Engineer: The target is an rRNA adenine methyltransferase from Bacteroidota.

Target sequence: MPFDPTNPVIQLCVKGMEIEAKSPELAKDLFIQAWNLATTDVEKFTAAHYLARQQDSVAEKLDWDLRALQLALQSQDDSLTASYPSLYLNVGKGYEELDDPEQAKSYYQRALSYTHHLPTDGYGKMIKQGIESGLKRLMV

Starting minibinder sequence: MKEEIKEIKSKLIIAKFFLYELEDSFEQMASDSGADSEIVKEVIDEKESARKRIEKYKKELEELAK

Modelled complex:
């Protein structure tokens, strides 16, 4: 069972997602609570991933995206391997927005190397296209 | 029964997370590929499918609670 519904970190993340459109500040508070409650690498990864979306600056978002990626890698949880392309993509986008194209390209290339783990549905196609578009933007 | 409820709750959470990920990336993807692209149409269908699964699982949980 990939997401344990009794895990309080998961419950806080779900609640934050549900209210985000109406109350983004309250959603951020719920993700912060999830981060502070988290003890395992997978729990910390989950909280960090959603907290990154609530940051006011690209630099702060990138810092959280880097934490989420590292925590996913540290967890050695095989169920997270399909998330690696999007995690690397998010970091690549952060570096591109901060005008660091060498780092952005490096992270997009690493994201591309994991795309075989993506599902073949619209989600997987969406992530792969995002990576390829990023690489195209950085090549002349 | 308790295991069945737990499994349905897990599926509900997965569907909610999946829909959230699709919605979060949808604007950028539509901008990159054009609003009429095959990928955009496929993701719109996947978002709708996820919404239907969320409603289905909510109803199943309501029935099991009675």
């Amino acid at each position: 069972m990939p997401f344990d519904p009794t895990n309080p970190v998961i419950q806080l993340c779900v609640k934050g997602m549900e209210i985000e459109a109406k109350s983004p500040e309250l959603a951020k508070d719920l993700f912060i609570q999830a981060w502070n409650l988290a003890t395992t690498d997978v729990e910390k990864f989950t909280a960090a991933h959603y907290l990154a979306r609530q940051q006011d600056s690209v630099a702060e978002k990138l810092d959280w995206d880097l934490r989420a990626l590292q925590l996913a890698l540290q967890s050695q949880d095989d169920s997270l391997t399909a998330s690696y392309p999007s995690l690397y993509l998010n970091v690549g986008k952060g570096y591109e927005e901060l005008d660091d194209p060498e780092q952005a390209k490096s992270y997009y290339q690493r994201a591309l190397s994991y795309t075989h783990h993506l599902p073949t549905d619209g989600y997987g196609k969406m992530i792969k296209q995002g990576i390829e578009s990023g690489l195209k933007r950085l090549m002349v | 029964m308790k295991e069945e409820i737990k499994e349905i709750k897990s599926k509900l959470i997965i569907a909610k997370f999946f829909l959230y990920e699709l919605e979060d990336s949808f604007e950028q993807m539509a901008s990159d590929s054009g609003a009429d692209s095959e990928i955009v149409k496929e993701v719109i269908d996947e978002k709708e499918s996820a919404r239907k699964r969320i409603e289905k699982y909510k109803k199943e949980l309501e029935e099991l609670a009675k």

Analyst: All structures and outcomes here are computed predictions, with no experimental check.

Engineer: The first step combines S10Y in the binder's first helix, D32S in its loop and I39Q in its second helix. What happens?

Analyst: It ranks far lower. Y10 trades serine's hydrogen bond to the target's F3 backbone for contact with M1, F3 and P5. S32 loses a faint touch on the target, while Q39 adds hydrogen bonds to target K125 and Q129. No single change can be blamed, and the start remains the parent sequence.

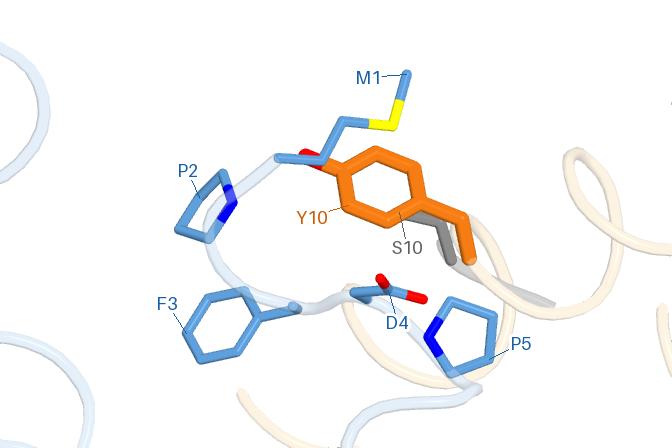
S10Y beside target M1, P2, F3, D4 and P5, with the old side chain gray, the new one orange and target residues blue. Here and below, any dashes link polar atoms that lie close in one sampled model; the description keeps to bonds found in a majority of the models.

Engineer: What about S10L alone?

Analyst: The predicted effect is neutral, so serine stays. Leucine gives up the backbone hydrogen bond but rests against target F3, and that nonpolar contact may offset the loss.

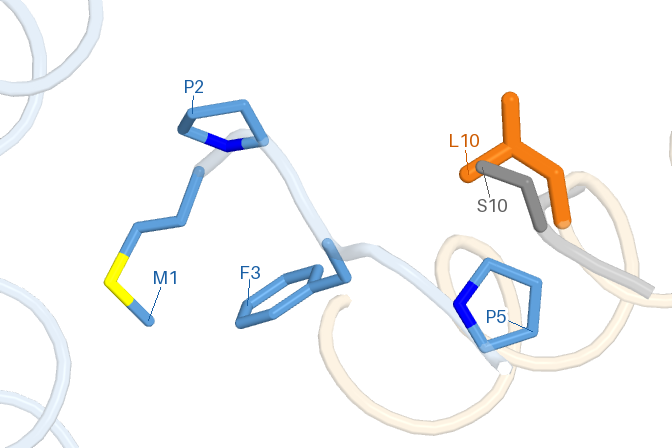
S10L with target M1, P2, F3 and P5.

Engineer: And I14F and L22Y in the first helix, with E46S in the second?

Analyst: That design is predicted to bind worse and is dropped. F14 keeps target F3 but loses P2, and Y22 adds hydrogen bonds to target D121 and Y123. The short S46 loses glutamate's hydrogen bonds to the target backbone at G122 and Y123, a plausible cost that this step doesn't isolate.

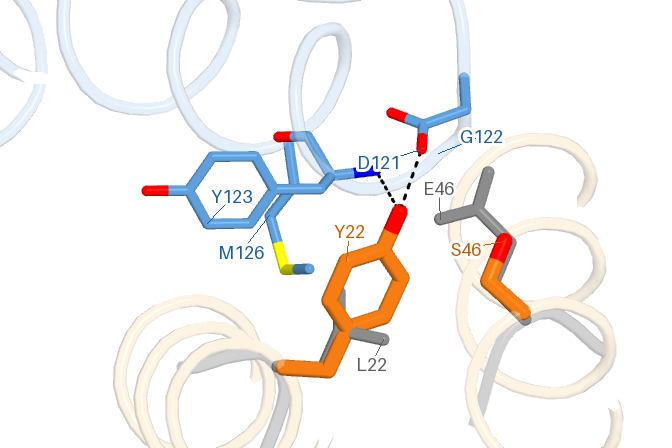
E46S and L22Y with target D121, G122, Y123 and M126.

Engineer: How does K6V fare, early in the first helix?

Analyst: It ranks about level, so lysine stays. Either side chain lies against target P5, which suggests that this contact needs no charge.

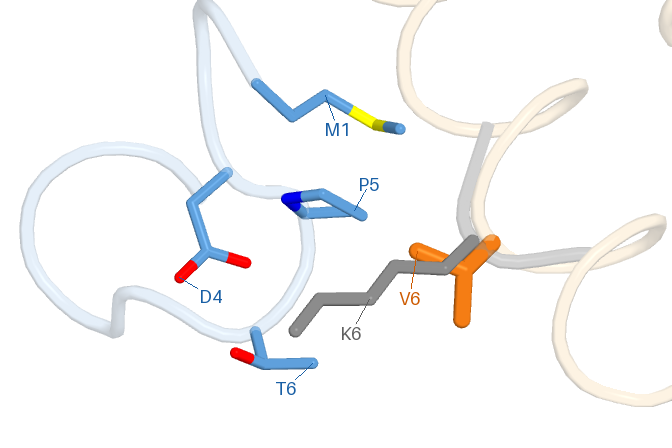
K6V with target M1, D4, P5 and T6.

Engineer: What does A35V do in the loop?

Analyst: It is predicted to bind better and enters the parent sequence. Alanine has no stable contact, and valine only grazes target Q129. Elsewhere, binder F26 and M29 gain contact with target M126 and Q129 respectively, and binder Q28 hydrogen-bonds to target K93. The branched side chain may help indirectly, by settling the loop and nearby helix.

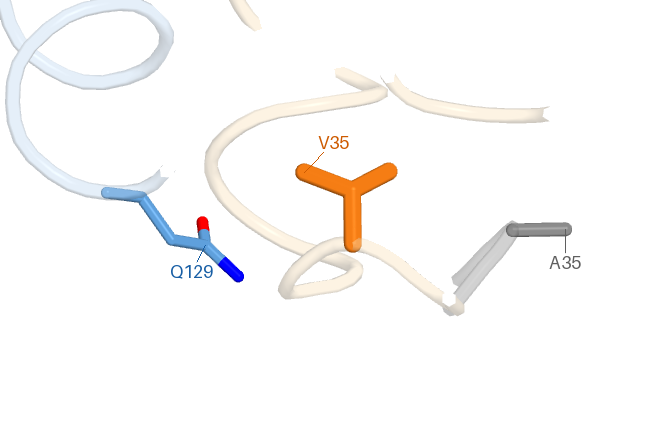
A35V near target Q129, with the old binder laid onto the new pose.

Engineer: On that background, what about I13T in the first helix?

Analyst: The calculation disfavors it, and isoleucine stays. I13 covers a hydrophobic patch of target F3, P5, I10 and V14, whereas threonine reaches only P5. It is probably too small and polar for this surface.

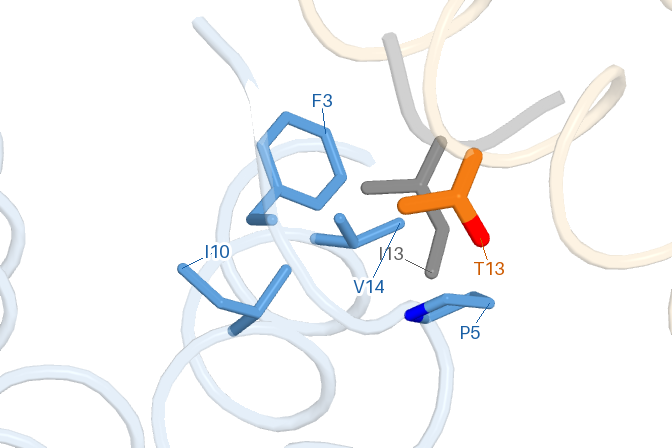
I13T with target F3, P5, I10 and V14.

Engineer: And I39H in the second helix?

Analyst: It ranks lower and is set aside. Isoleucine now touches target K125, M126 and Q129, but histidine keeps only K125, and several neighboring contacts go too. A flat, polar ring seems a poorer match for methionine and the carbon stem of lysine.

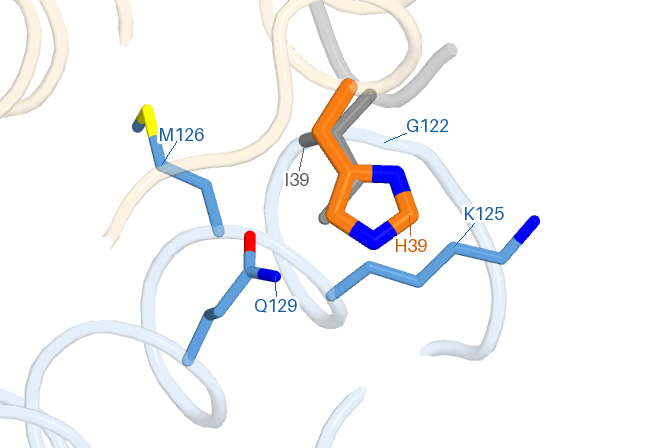
I39H with target G122, K125, M126 and Q129.

Engineer: What about I39V at the same spot?

Analyst: The predicted effect is positive, and V39 joins the parent sequence. Valine holds target K125 and M126 while releasing Q129. Binder D32 gains a hydrogen bond to target S133 and a salt bridge with R137, and binder M29 reaches target L89, though some other first-helix contacts fade. A smaller aliphatic side chain may let the loop sit closer.

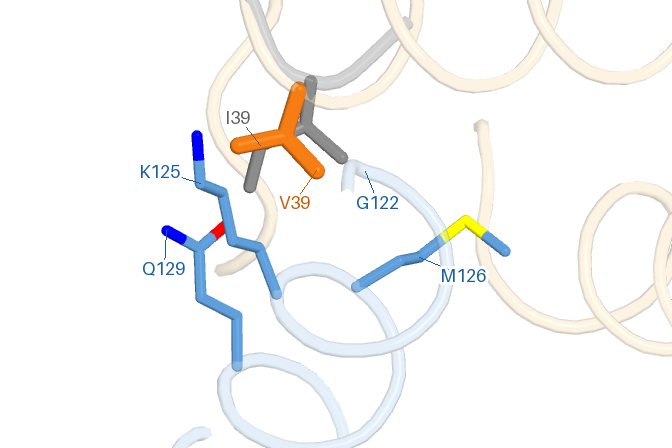
I39V with target G122, K125, M126 and Q129.

Engineer: How about S10T and F18L in the first helix, plus V35M in the loop?

Analyst: The calculation strongly disfavors the set, so the parent sequence stands. V35 has come to lie against target M126 and Q129, and methionine loses both. The loop's hydrogen bond to target S133 and its backbone bond to target Q129 also vanish. T10 loses the bond to target F3, while L18 meets target Y123. Loop disruption is a likely cause, though not isolated here.

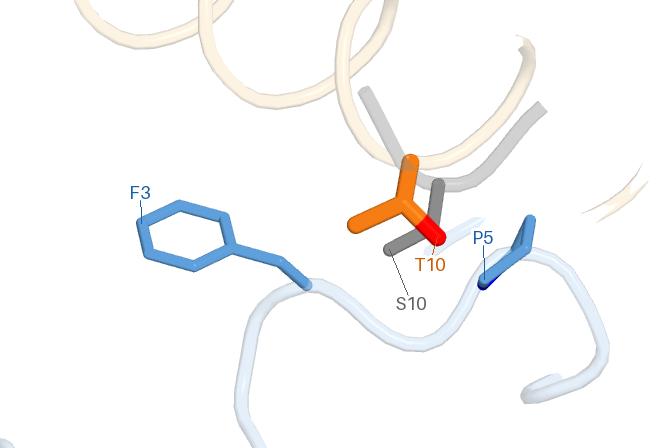
S10T with target F3 and P5.

Engineer: Suppose S10T comes instead with S25A in the first helix and D36L in the loop?

Analyst: That ranks higher, and all three are carried forward. T10 again only brushes target F3 and P5, so it alone is unlikely to explain the previous drop. A25 keeps serine's contact with target Y123, without a hydroxyl to satisfy. L36 loses aspartate's side-chain hydrogen bond to target Q129 but retains the backbone bond and the packing. Binder E21 and Q28 gain hydrogen bonds to target Y50 and N90 respectively. The credit belongs to the group.

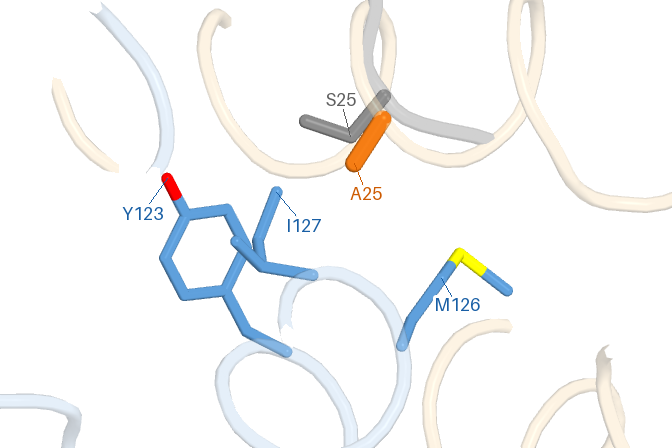
S25A with target Y123, M126 and I127.

Engineer: What does M29F do, late in the first helix?

Analyst: Predicted binding is about the same, so methionine stays. It nestles among target L89, K93, M126, I127 and G130, and phenylalanine keeps all but I127. This largely hydrophobic site appears to accept either shape.

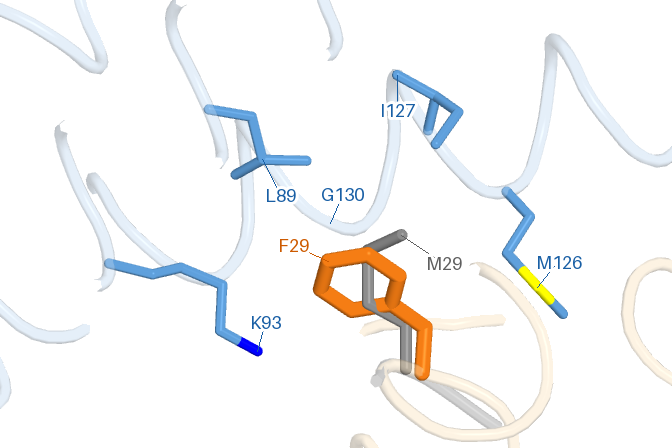
M29F with target L89, K93, M126, I127 and G130.

Engineer: And E46Q in the second helix?

Analyst: The calculation has no clear preference, and E46 remains. Glutamine replaces a like-charge pairing with target D121 by a hydrogen bond, and still bonds to the backbone of G122 and Y123. Removing the repulsion brings no evident gain, so those backbone bonds, which serine lacks, may matter more than charge.

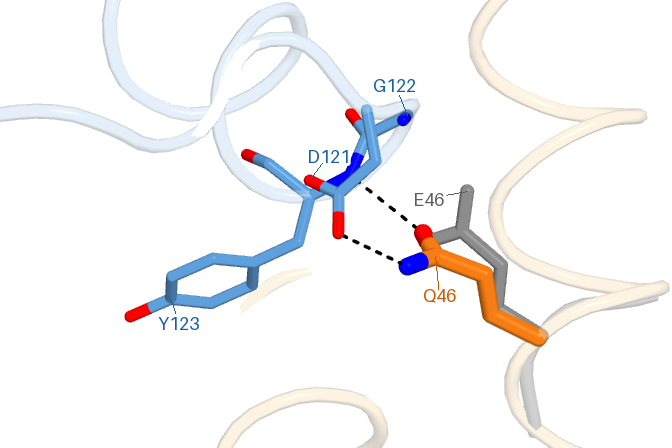
E46Q with target D121, G122 and Y123.

Engineer: What if E46Q comes with nearby I44A and with Q28M in the first helix?

Analyst: The ranking hardly moves, and none is kept. Q46 behaves as before, and position 44 makes no lasting target contact with either side chain. M28 stays against target K93 but loses the hydrogen bond to N90.

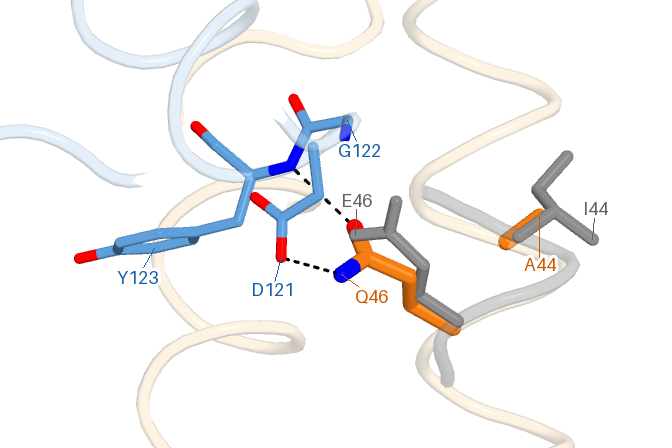
E46Q and I44A with target D121, G122 and Y123.

Engineer: How does F26Y fare in the first helix?

Analyst: It is neither favored nor disfavored, so F26 stays. Both rings only skim target M126, and the added hydroxyl finds no partner on the target.

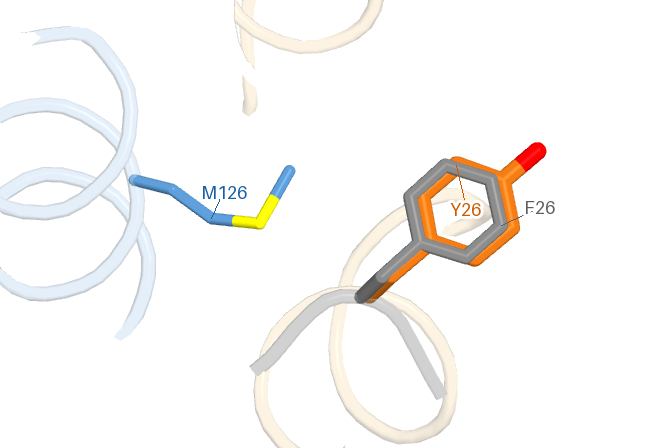
F26Y with target M126.

Engineer: And Q28M by itself?

Analyst: It ranks alongside the parent sequence, which stays as it is. Methionine again keeps target K93 and forfeits the bond to N90, suggesting that this bond is dispensable or offset by nonpolar contact.

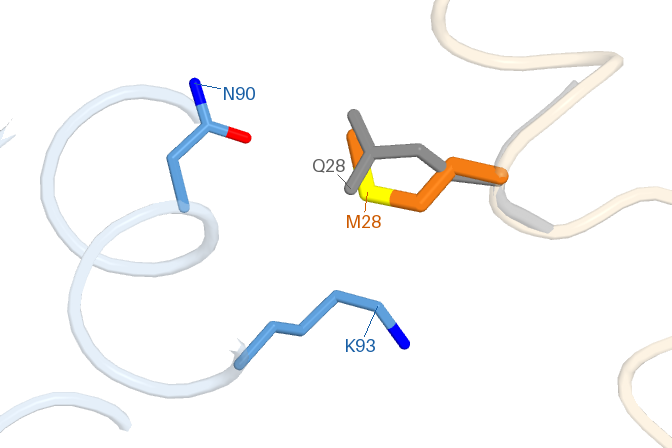
Q28M with target N90 and K93.

Engineer: What about F17M, midway along the first helix?

Analyst: The predicted effect is negligible, and phenylalanine is retained. Its ring contacts target I10, V14, M17 and T46. The binder's new methionine keeps target I10 and M17 and picks up F3, so a flexible hydrophobic chain seems able to stand in.

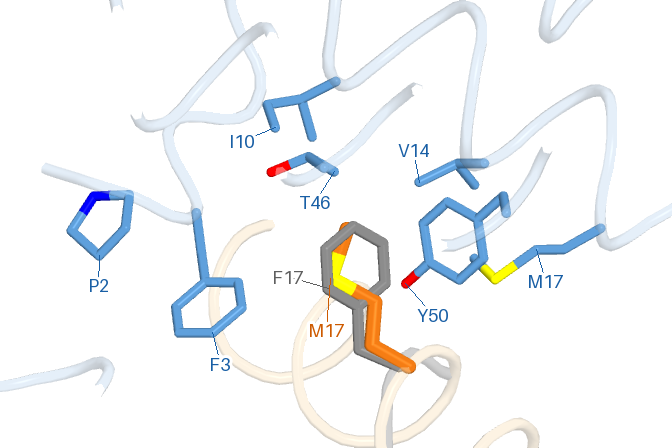
Binder F17M with target P2, F3, I10, V14, M17, T46 and Y50.

Engineer: Which design is best overall?

Analyst: The one carrying S10T, S25A, A35V, D36L and I39V. It ranks far higher than the start, and its interface is predicted with confidence.

Final sequence: MKEEIKEIKTKLIIAKFFLYELEDAFEQMASDSGVLSEVVKEVIDEKESARKRIEKYKKELEELAK

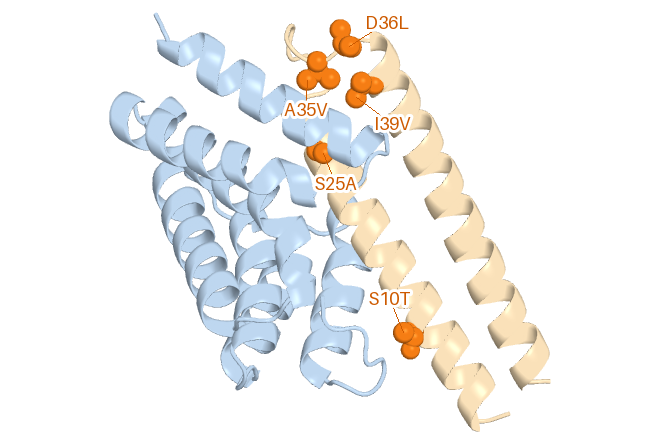
The final complex, with the target pale blue, the binder pale orange and side chains that differ from the start as orange spheres.

Engineer: So what does this target want from a binder?

Analyst: The predictions favor hydrophobic cover on two patches. Around target I10 and V14, that means isoleucine at binder position 13 and phenylalanine or methionine at 17. Around target M126, it means a large nonpolar residue at 29 and compact valines at 35 and 39.

Polar contacts frame these patches. Binder position 46 suits glutamate or glutamine, long enough to reach the target backbone at G122 and Y123, and binder D32 pairs with target S133 and R137. Binder K16 and D24 form salt bridges with target E18 and R53, binder Y20 hydrogen-bonds to target E20, and binder E21 to target H49 and Y50, although no step varies those four.

The predictions argue against threonine at 13 and histidine at 39. On the less certain evidence of combined changes, they also advise caution with tyrosine at 10, methionine at 35, glutamine at 39 and serine at 32 or 46.